# A nanobody against an antibiotic biosynthesis monooxygenase from Opitutae

The binder covers a helical stretch of this Opitutae monooxygenase, together with the loop and strand that follow it. The surface mixes acidic side chains with a hydrophobic patch. Nothing here rests on binding measurements: every structure and outcome is a prediction.

Target sequence: MSHIVILEGSVPTDKLEACVELFAKNRLADTKTYDGCQSCLGAVNKSESVITLWTQWESAEHFDRYMEWRTERGDFAEVLSYFIGEPRITRSKLFFS

Starting nanobody (VHH): QVQLQESGGGLVQAGGSLRLSCAVSGSLLSMSLVGWYRQAPGKQREFVASITRRGRTNYRDSVKGRFTISRDNAKNTVYLQMNSLKPEDTAVYYCNAIRLGYGSDPAPKFYWGQGTQVTVSS

Co-folded model of the target and the binder:
Amino acid sequence: MSHIVILEGSVPTDKLEACVELFAKNRLADTKTYDGCQSCLGAVNKSESVITLWTQWESAEHFDRYMEWRTERGDFAEVLSYFIGEPRITRSKLFFS
Amino acid sequence: QVQLQESGGGLVQAGGSLRLSCAVSGSLLSMSLVGWYRQAPGKQREFVASITRRGRTNYRDSVKGRFTISRDNAKNTVYLQMNSLKPEDTAVYYCNAIRLGYGSDPAPKFYWGQGTQVTVSS
Repeated sequence: MSHIVILEGSVPTDKLEACVELFAKNRLADTKTYDGCQSCLGAVNKSESVITLWTQWESAEHFDRYMEWRTERGDFAEVLSYFIGEPRITRSKLFFS
Repeated sequence: QVQLQESGGGLVQAGGSLRLSCAVSGSLLSMSLVGWYRQAPGKQREFVASITRRGRTNYRDSVKGRFTISRDNAKNTVYLQMNSLKPEDTAVYYCNAIRLGYGSDPAPKFYWGQGTQVTVSS
């Protein structure tokens, strides 16, 4: 069944809007159309200054290829500069939808 | 345990040059992306340059043409050659590496160095 990847990270409050715009306008637009991406959602908790991304993939291998592609482009590096510390990334199998 | 150690920072006059080194204690080839970031006091940490495992480079616009990132896989070291330095390049420079996960620990891992100070006087 499908593979779920969740990214969650804290962002300084004065950088939150810029970070949301970067994800929505650029990074998630690319992700949404990548081979094997079945769903791509971004959410913001303004009071906690946290961004959460939910993505669903045909398989773990589709996500692995996407991550290789994302890191080889080099544009994930800029995203990392927005987070306090580093984002938490988890991968799970879909068991209900 | 992957550790990153920066070196090569210091005080330099505007227009001068420095070369930063980032020594990777594991295998540099196991890192999918290695880069340099910088942070001045009271400022947001910002991306400077990155190099992929296959050697593709990316630069912040304000350093293009002045800075060059390179890698030496045999020495497990990434370099940042900084030429034509400006006072606005003054910051602590951090090395970062990303290793893609697989198998039982599939999440990407991030590694950061301790930083090296670069100060450019006018």

Numbering is sequential along each chain and follows no antibody scheme. At the start, the binder's CDR2 meets target E68 through G74, its CDR3 reaches target F76, L80, I89 and R91, and its framework lies against target A77 through F83. All changes are in the binder. Each mutant is made from, and compared with, the parent sequence, meaning the best design up to that point.

## T52R+R54K

The T52R+R54K variant is predicted to lose much of its affinity. In the parent sequence, both CDR2 residues rest against target E72, and T52 hydrogen-bonds to it. The mutant has no reliable pose to inspect. Arginine suits glutamate in charge, but may be too long for threonine's place.

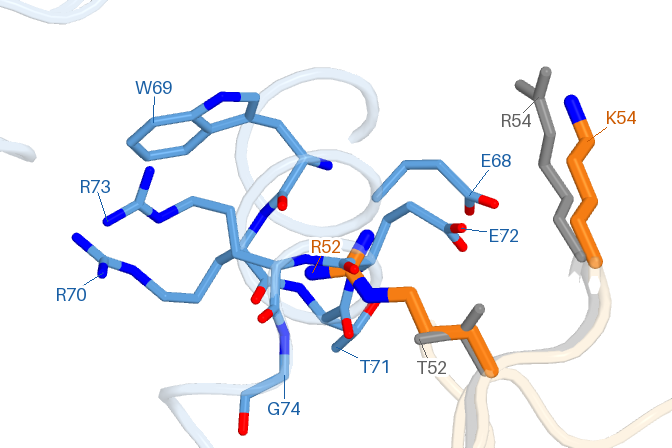
T52R+R54K laid onto the parent's pose near target E68 through G74, with old side chains gray, new ones orange and target residues blue. Dashes in these pictures mark polar contacts in a single prediction; the text follows the consensus of the predictions, so the two can differ.

## T52W+I98V

Variant T52W+I98V is modelled as strongly affinity-lowering. Tryptophan replaces the small hydroxyl-bearing partner of target E72, while valine shortens the CDR3 side chain touching target F76. Crowding at the first site or a gap at the second could be responsible, but the pose is too uncertain to tell.

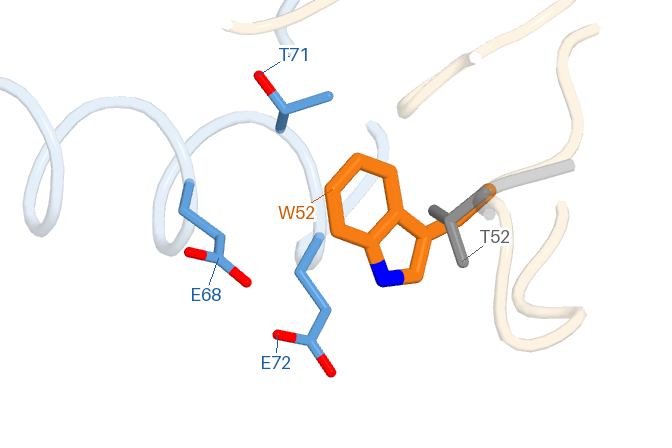
T52W beside target E68, T71 and E72.

## R56F+F110V

The thing to know about R56F+F110V is that it greatly weakens the predicted interaction. Binder R56 only grazes target E72 and R73, whereas F110 in CDR3 lies against target F76, L80, E86, P87 and I89. No dependable pose emerges, though valine is plausibly too small to cover that patch.

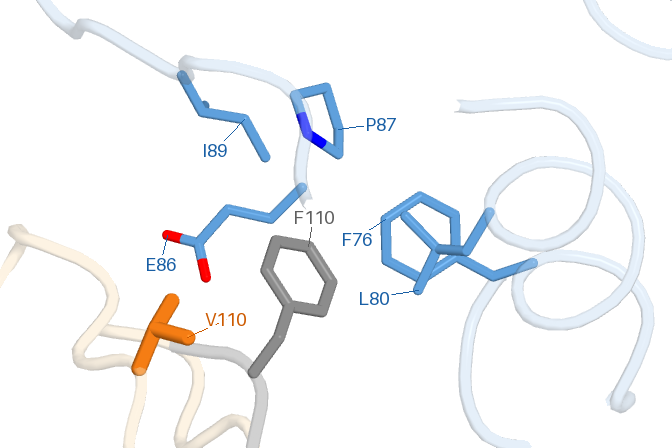
F110V among target F76, L80, E86, P87 and I89.

## N58Y+A107I

The N58Y+A107I variant gains predicted affinity. In CDR2, asparagine's hydrogen bond to the target R73 backbone gives way to a tyrosine that spans target G74, D75 and E78 and hydrogen-bonds to E78. In CDR3, isoleucine leans on target R91, which alanine hardly reaches. Binder L33 also gains contact with target F76, and binder W112 a hydrogen bond to target E86. Either change could be helping, and both enter the parent sequence.

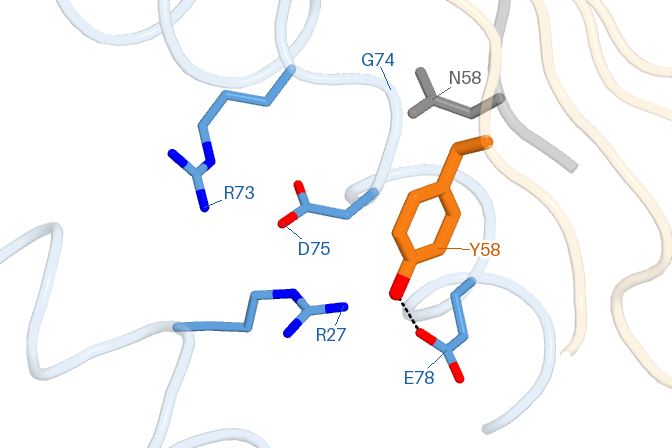
N58Y with target R27, R73, G74, D75 and E78.

## R54K+P106R+I107A

Variant R54K+P106R+I107A is computed to be affinity-enhancing. Lysine keeps the contact with target E72, R106 keeps the backbone hydrogen bond to target R91, and the restored alanine trades R91 for target I89. New hydrogen bonds link binder R56 to the target R73 backbone, and the binder G103 backbone to target D64 and R91. Removing proline may let CDR3 settle differently, though that change is not isolated. This mutant becomes the parent sequence.

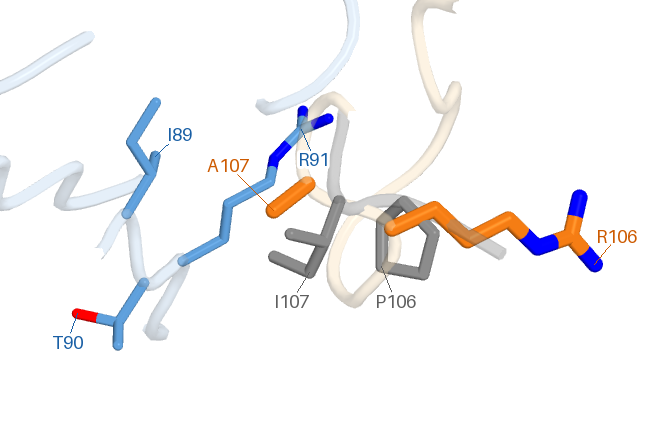
I107A and P106R beside target I89, T90 and R91.

## S32Y+R56S+Y58S

S32Y+R56S+Y58S weakens the modelled interaction with the target. The two serines give up R56's hydrogen bond to the target R73 backbone and Y58's contacts with target D75 and E78. Binder S50 also loses its bond to the target G74 backbone. In CDR1, S32 skims target T71, and tyrosine finds no lasting partner. A thinner CDR2 interface is the likely cost.

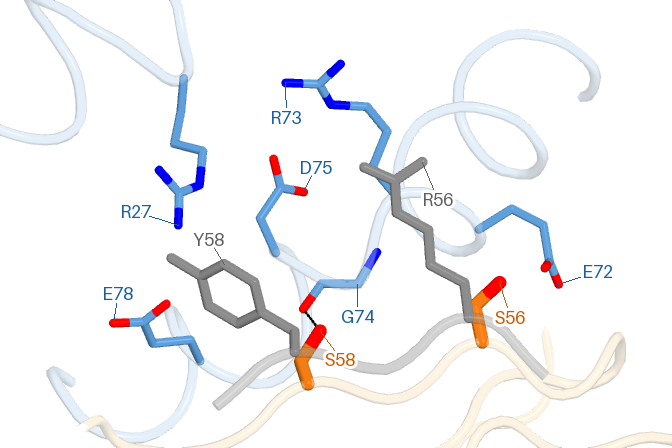
Y58S and R56S near target R27, E72 through D75, and E78.

## S50N+F110L

The S50N+F110L variant suffers a large loss of predicted affinity. Asparagine preserves serine's hydrogen bond to the target G74 backbone. Leucine, however, retains only target L80 and E86 from phenylalanine's patch, and binder L33 comes away from target G74, F76 and A77. As with valine, an aliphatic side chain seems a poor substitute for the broad ring.

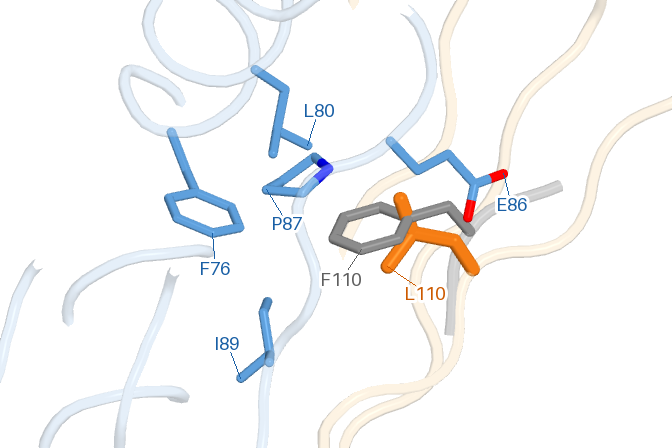
F110L among target F76, L80, E86, P87 and I89.

## K54R+Y58N+R106E

Variant K54R+Y58N+R106E is predicted to be roughly affinity-preserving. Position 54 still touches target E72. Asparagine exchanges tyrosine's contacts for a bond to the target R73 backbone, and binder S50 loses its bond to target G74. Position 106 keeps its backbone bond to target R91 despite the charge reversal. Barring effects that cancel, neither Y58 nor a positive charge at 106 looks essential. The parent sequence stays.

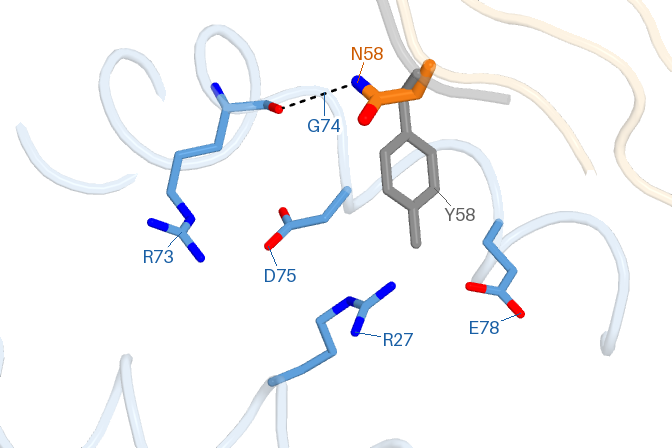
Y58N with target R27, R73, G74, D75 and E78.

## I98F+Y102H+D105G

The CDR3 changes I98F+Y102H+D105G strengthen the predicted interaction. Isoleucine touches target F76 and L80, while phenylalanine bridges target M67, F76 and I89, a good hydrophobic setting for a ring. Histidine drops tyrosine's hydrogen bond to target E68 and only brushes target D64. Glycine grazes target R91, where aspartate has no steady partner.

The pose also shifts. Binder Y37 leaves the target A77 backbone for G85, binder Q44 meets target I84, and binder R45 forms a backbone-to-backbone bond with target G85. The gain cannot be assigned to one change, and all three join the parent sequence.

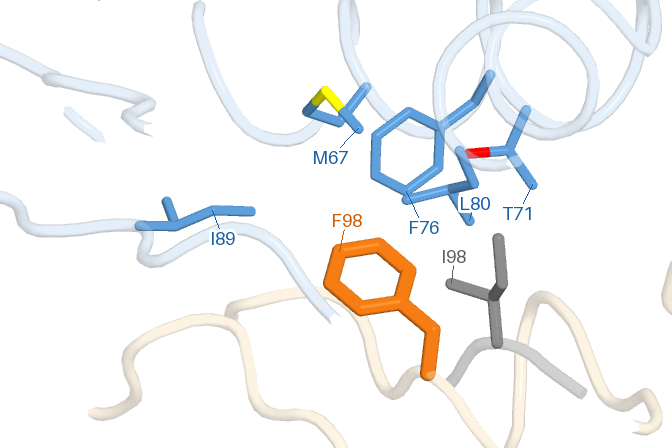
I98F among target M67, T71, F76, L80 and I89.

## T52M+R56N+R106F

The T52M+R56N+R106F variant is expected to lose affinity heavily. Methionine moves from target T71 and E72 to G74 and A77, forfeiting threonine's hydrogen bond. Asparagine fails to keep R56's bonds to the target E72 and R73 backbone, while F106 still bonds to target R91 through its backbone. Binder K54 gains a salt bridge to target E72, but this apparently cannot offset the CDR2 losses and the broken bond between binder R45 and target G85.

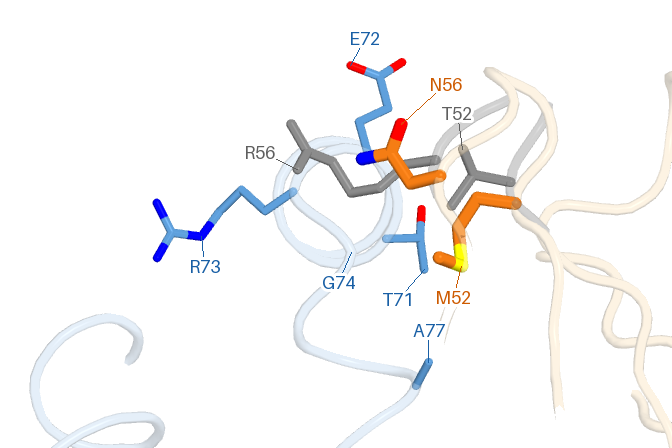
T52M and R56N near target T71 through G74 and A77.

## T52S+K54R+A107T

Variant T52S+K54R+A107T is modelled as sharply affinity-lowering. Serine keeps the hydrogen bond to target E72 but loses target T71. R54 adds a backbone bond to E72, and position 107 remains marginal near target R91. Binder R56 loses its bond to the E72 backbone, and binder Y37 and R45 release target G85. Threonine's methyl group may help seat CDR2, although the local contacts hardly explain so large a drop.

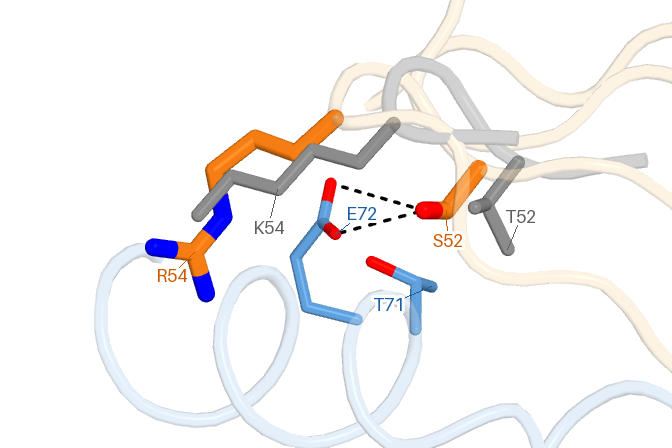
T52S and K54R beside target T71 and E72.

## T52S+F98I+H102Y

T52S+F98I+H102Y weakens the computed interaction. Serine again keeps target E72 and loses T71. Isoleucine holds only target F76, giving up M67 and I89, while tyrosine returns to target E68. The pose shifts, with the framework leaving target I84 and G85 and binder Y37 returning to target A77. This is consistent with F98 or H102 supporting the parent's pose, though T52S clouds the comparison.

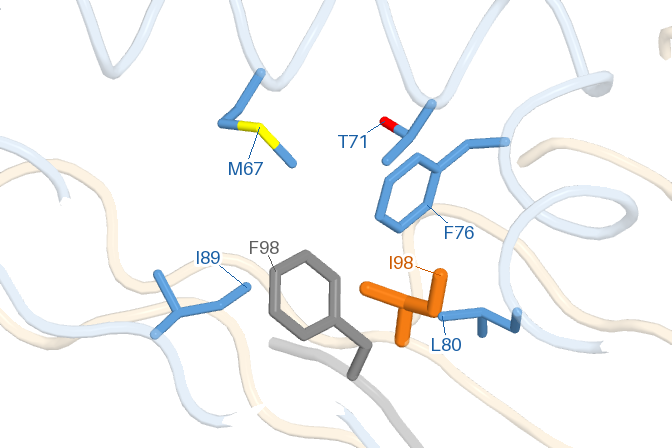
F98I among target M67, T71, F76, L80 and I89.

## L100S+S104G

The L100S+S104G variant keeps about the same predicted affinity. Serine still touches target M67 and replaces leucine's packing against target E68 with a hydrogen bond, which suits that carboxylate. Glycine sheds only faint contacts with target H3, A60, E61 and R91. Binder R53 loses its backbone bond to target E72 with no evident net cost. Neither change is kept.

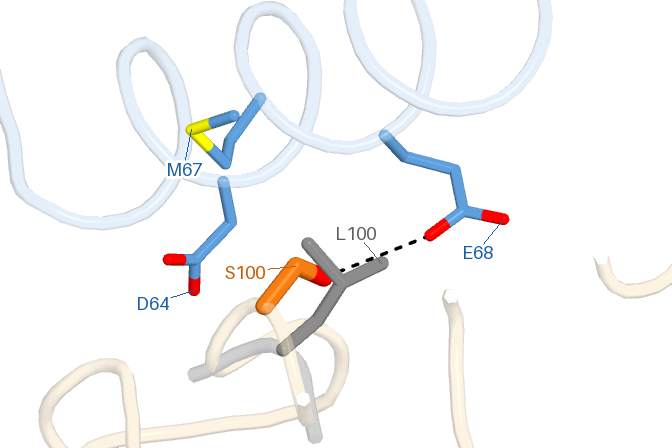
L100S beside target D64, M67 and E68.

## L33E+G101L

Variant L33E+G101L is predicted to be strongly affinity-lowering. In CDR1, leucine rests on target T71 and A77, whereas glutamate sits only loosely there, near target D75 and F76. An acid probably fits badly between a carboxylate and nonpolar groups. Position 101 goes from grazing target D64 to a backbone bond with target R91, but the framework loses its hold on target I84 and G85.

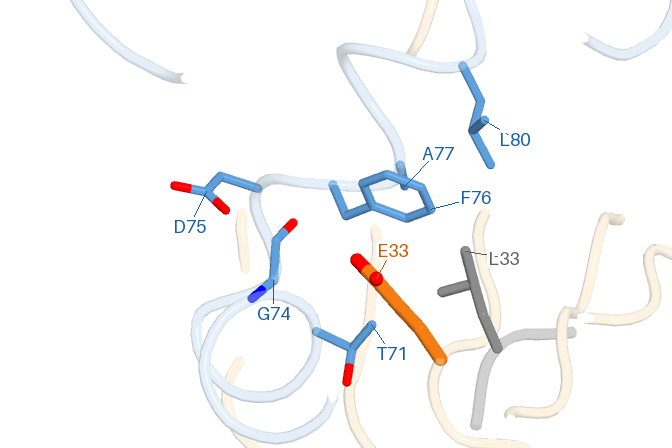
L33E near target T71, G74 through A77, and L80.

## S32V+G103R

The thing to know about S32V+G103R is that it weakens the modelled interaction. Position 32 is peripheral with either side chain, just reaching target T71. The G103 backbone hydrogen-bonds to target D64 and R91, while arginine makes no stable contact despite the nearby acids. Glycine probably permits a close approach that a long side chain prevents.

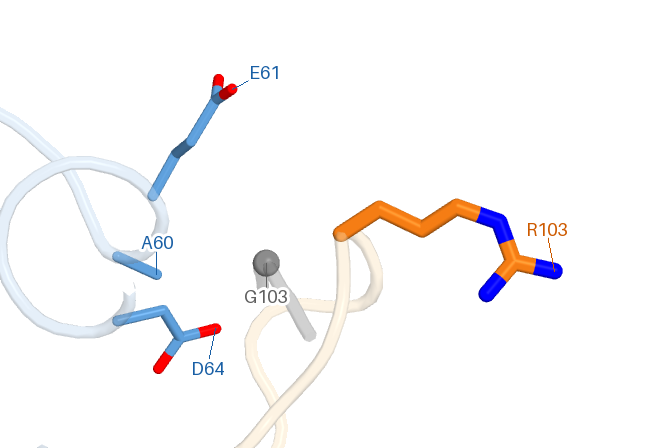
G103R near target A60, E61 and D64.

## R56T+Y58V+R106P

The R56T+Y58V+R106P variant loses a great deal of predicted affinity. Threonine keeps the bond to the target E72 backbone but loses R73. Valine touches target G74 in place of A77 and E78. Proline loses the backbone bond to target R91, although it makes that bond in the starting design. Binder Y37 and R45 also leave target G85, so the damage appears spread across the interface.

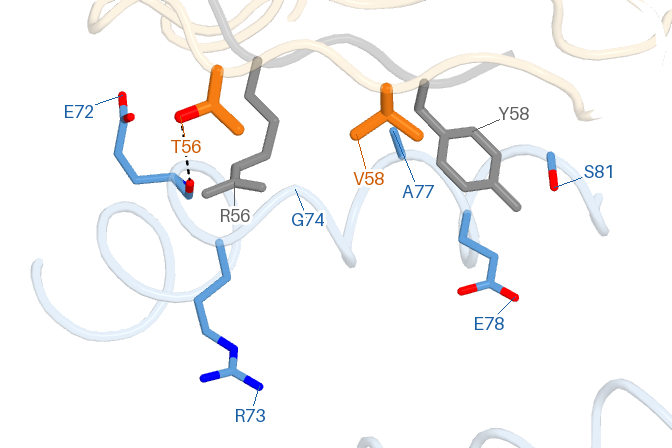
R56T and Y58V near target E72 through G74, A77, E78 and S81.

## What this target wants from a binder

The best design overall carries R54K+N58Y+I98F+Y102H+D105G+P106R. It is predicted to bind far better than the starting nanobody, and its interface is modelled with confidence.

Final sequence: QVQLQESGGGLVQAGGSLRLSCAVSGSLLSMSLVGWYRQAPGKQREFVASITRKGRTYYRDSVKGRFTISRDNAKNTVYLQMNSLKPEDTAVYYCNAFRLGHGSGRAPKFYWGQGTQVTVSS

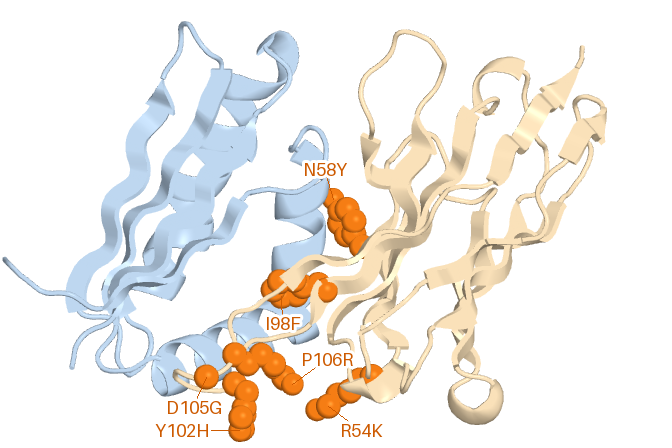
The final complex, with the target pale blue, the binder pale orange and side chains that differ from the start as orange spheres.

Every mutant combines changes, so preferences at single positions are inferences. The predictions favor aromatic rings at binder 98 and 110 over the target patch of M67, F76, L80 and I89, with leucine at 33 against target T71 and A77. In CDR2 they favor threonine at 52, which both touches target T71 and hydrogen-bonds to E72, and arginine at 56 to reach the target backbone. Every mutant that replaces either fares worse. Binder R53, never varied, supplies a salt bridge to target E68.

Backbone contacts also carry the modelled interface: binder G103 with target D64 and R91, binder 106 with target R91, and binder R45 with target G85. There appears to be room for arginine or lysine at 54, tyrosine or asparagine at 58, leucine or serine at 100, and either charge at 106. The predictions argue against larger or smaller residues at 52, aliphatic replacements at 110, an acid at 33 and a long side chain at 103.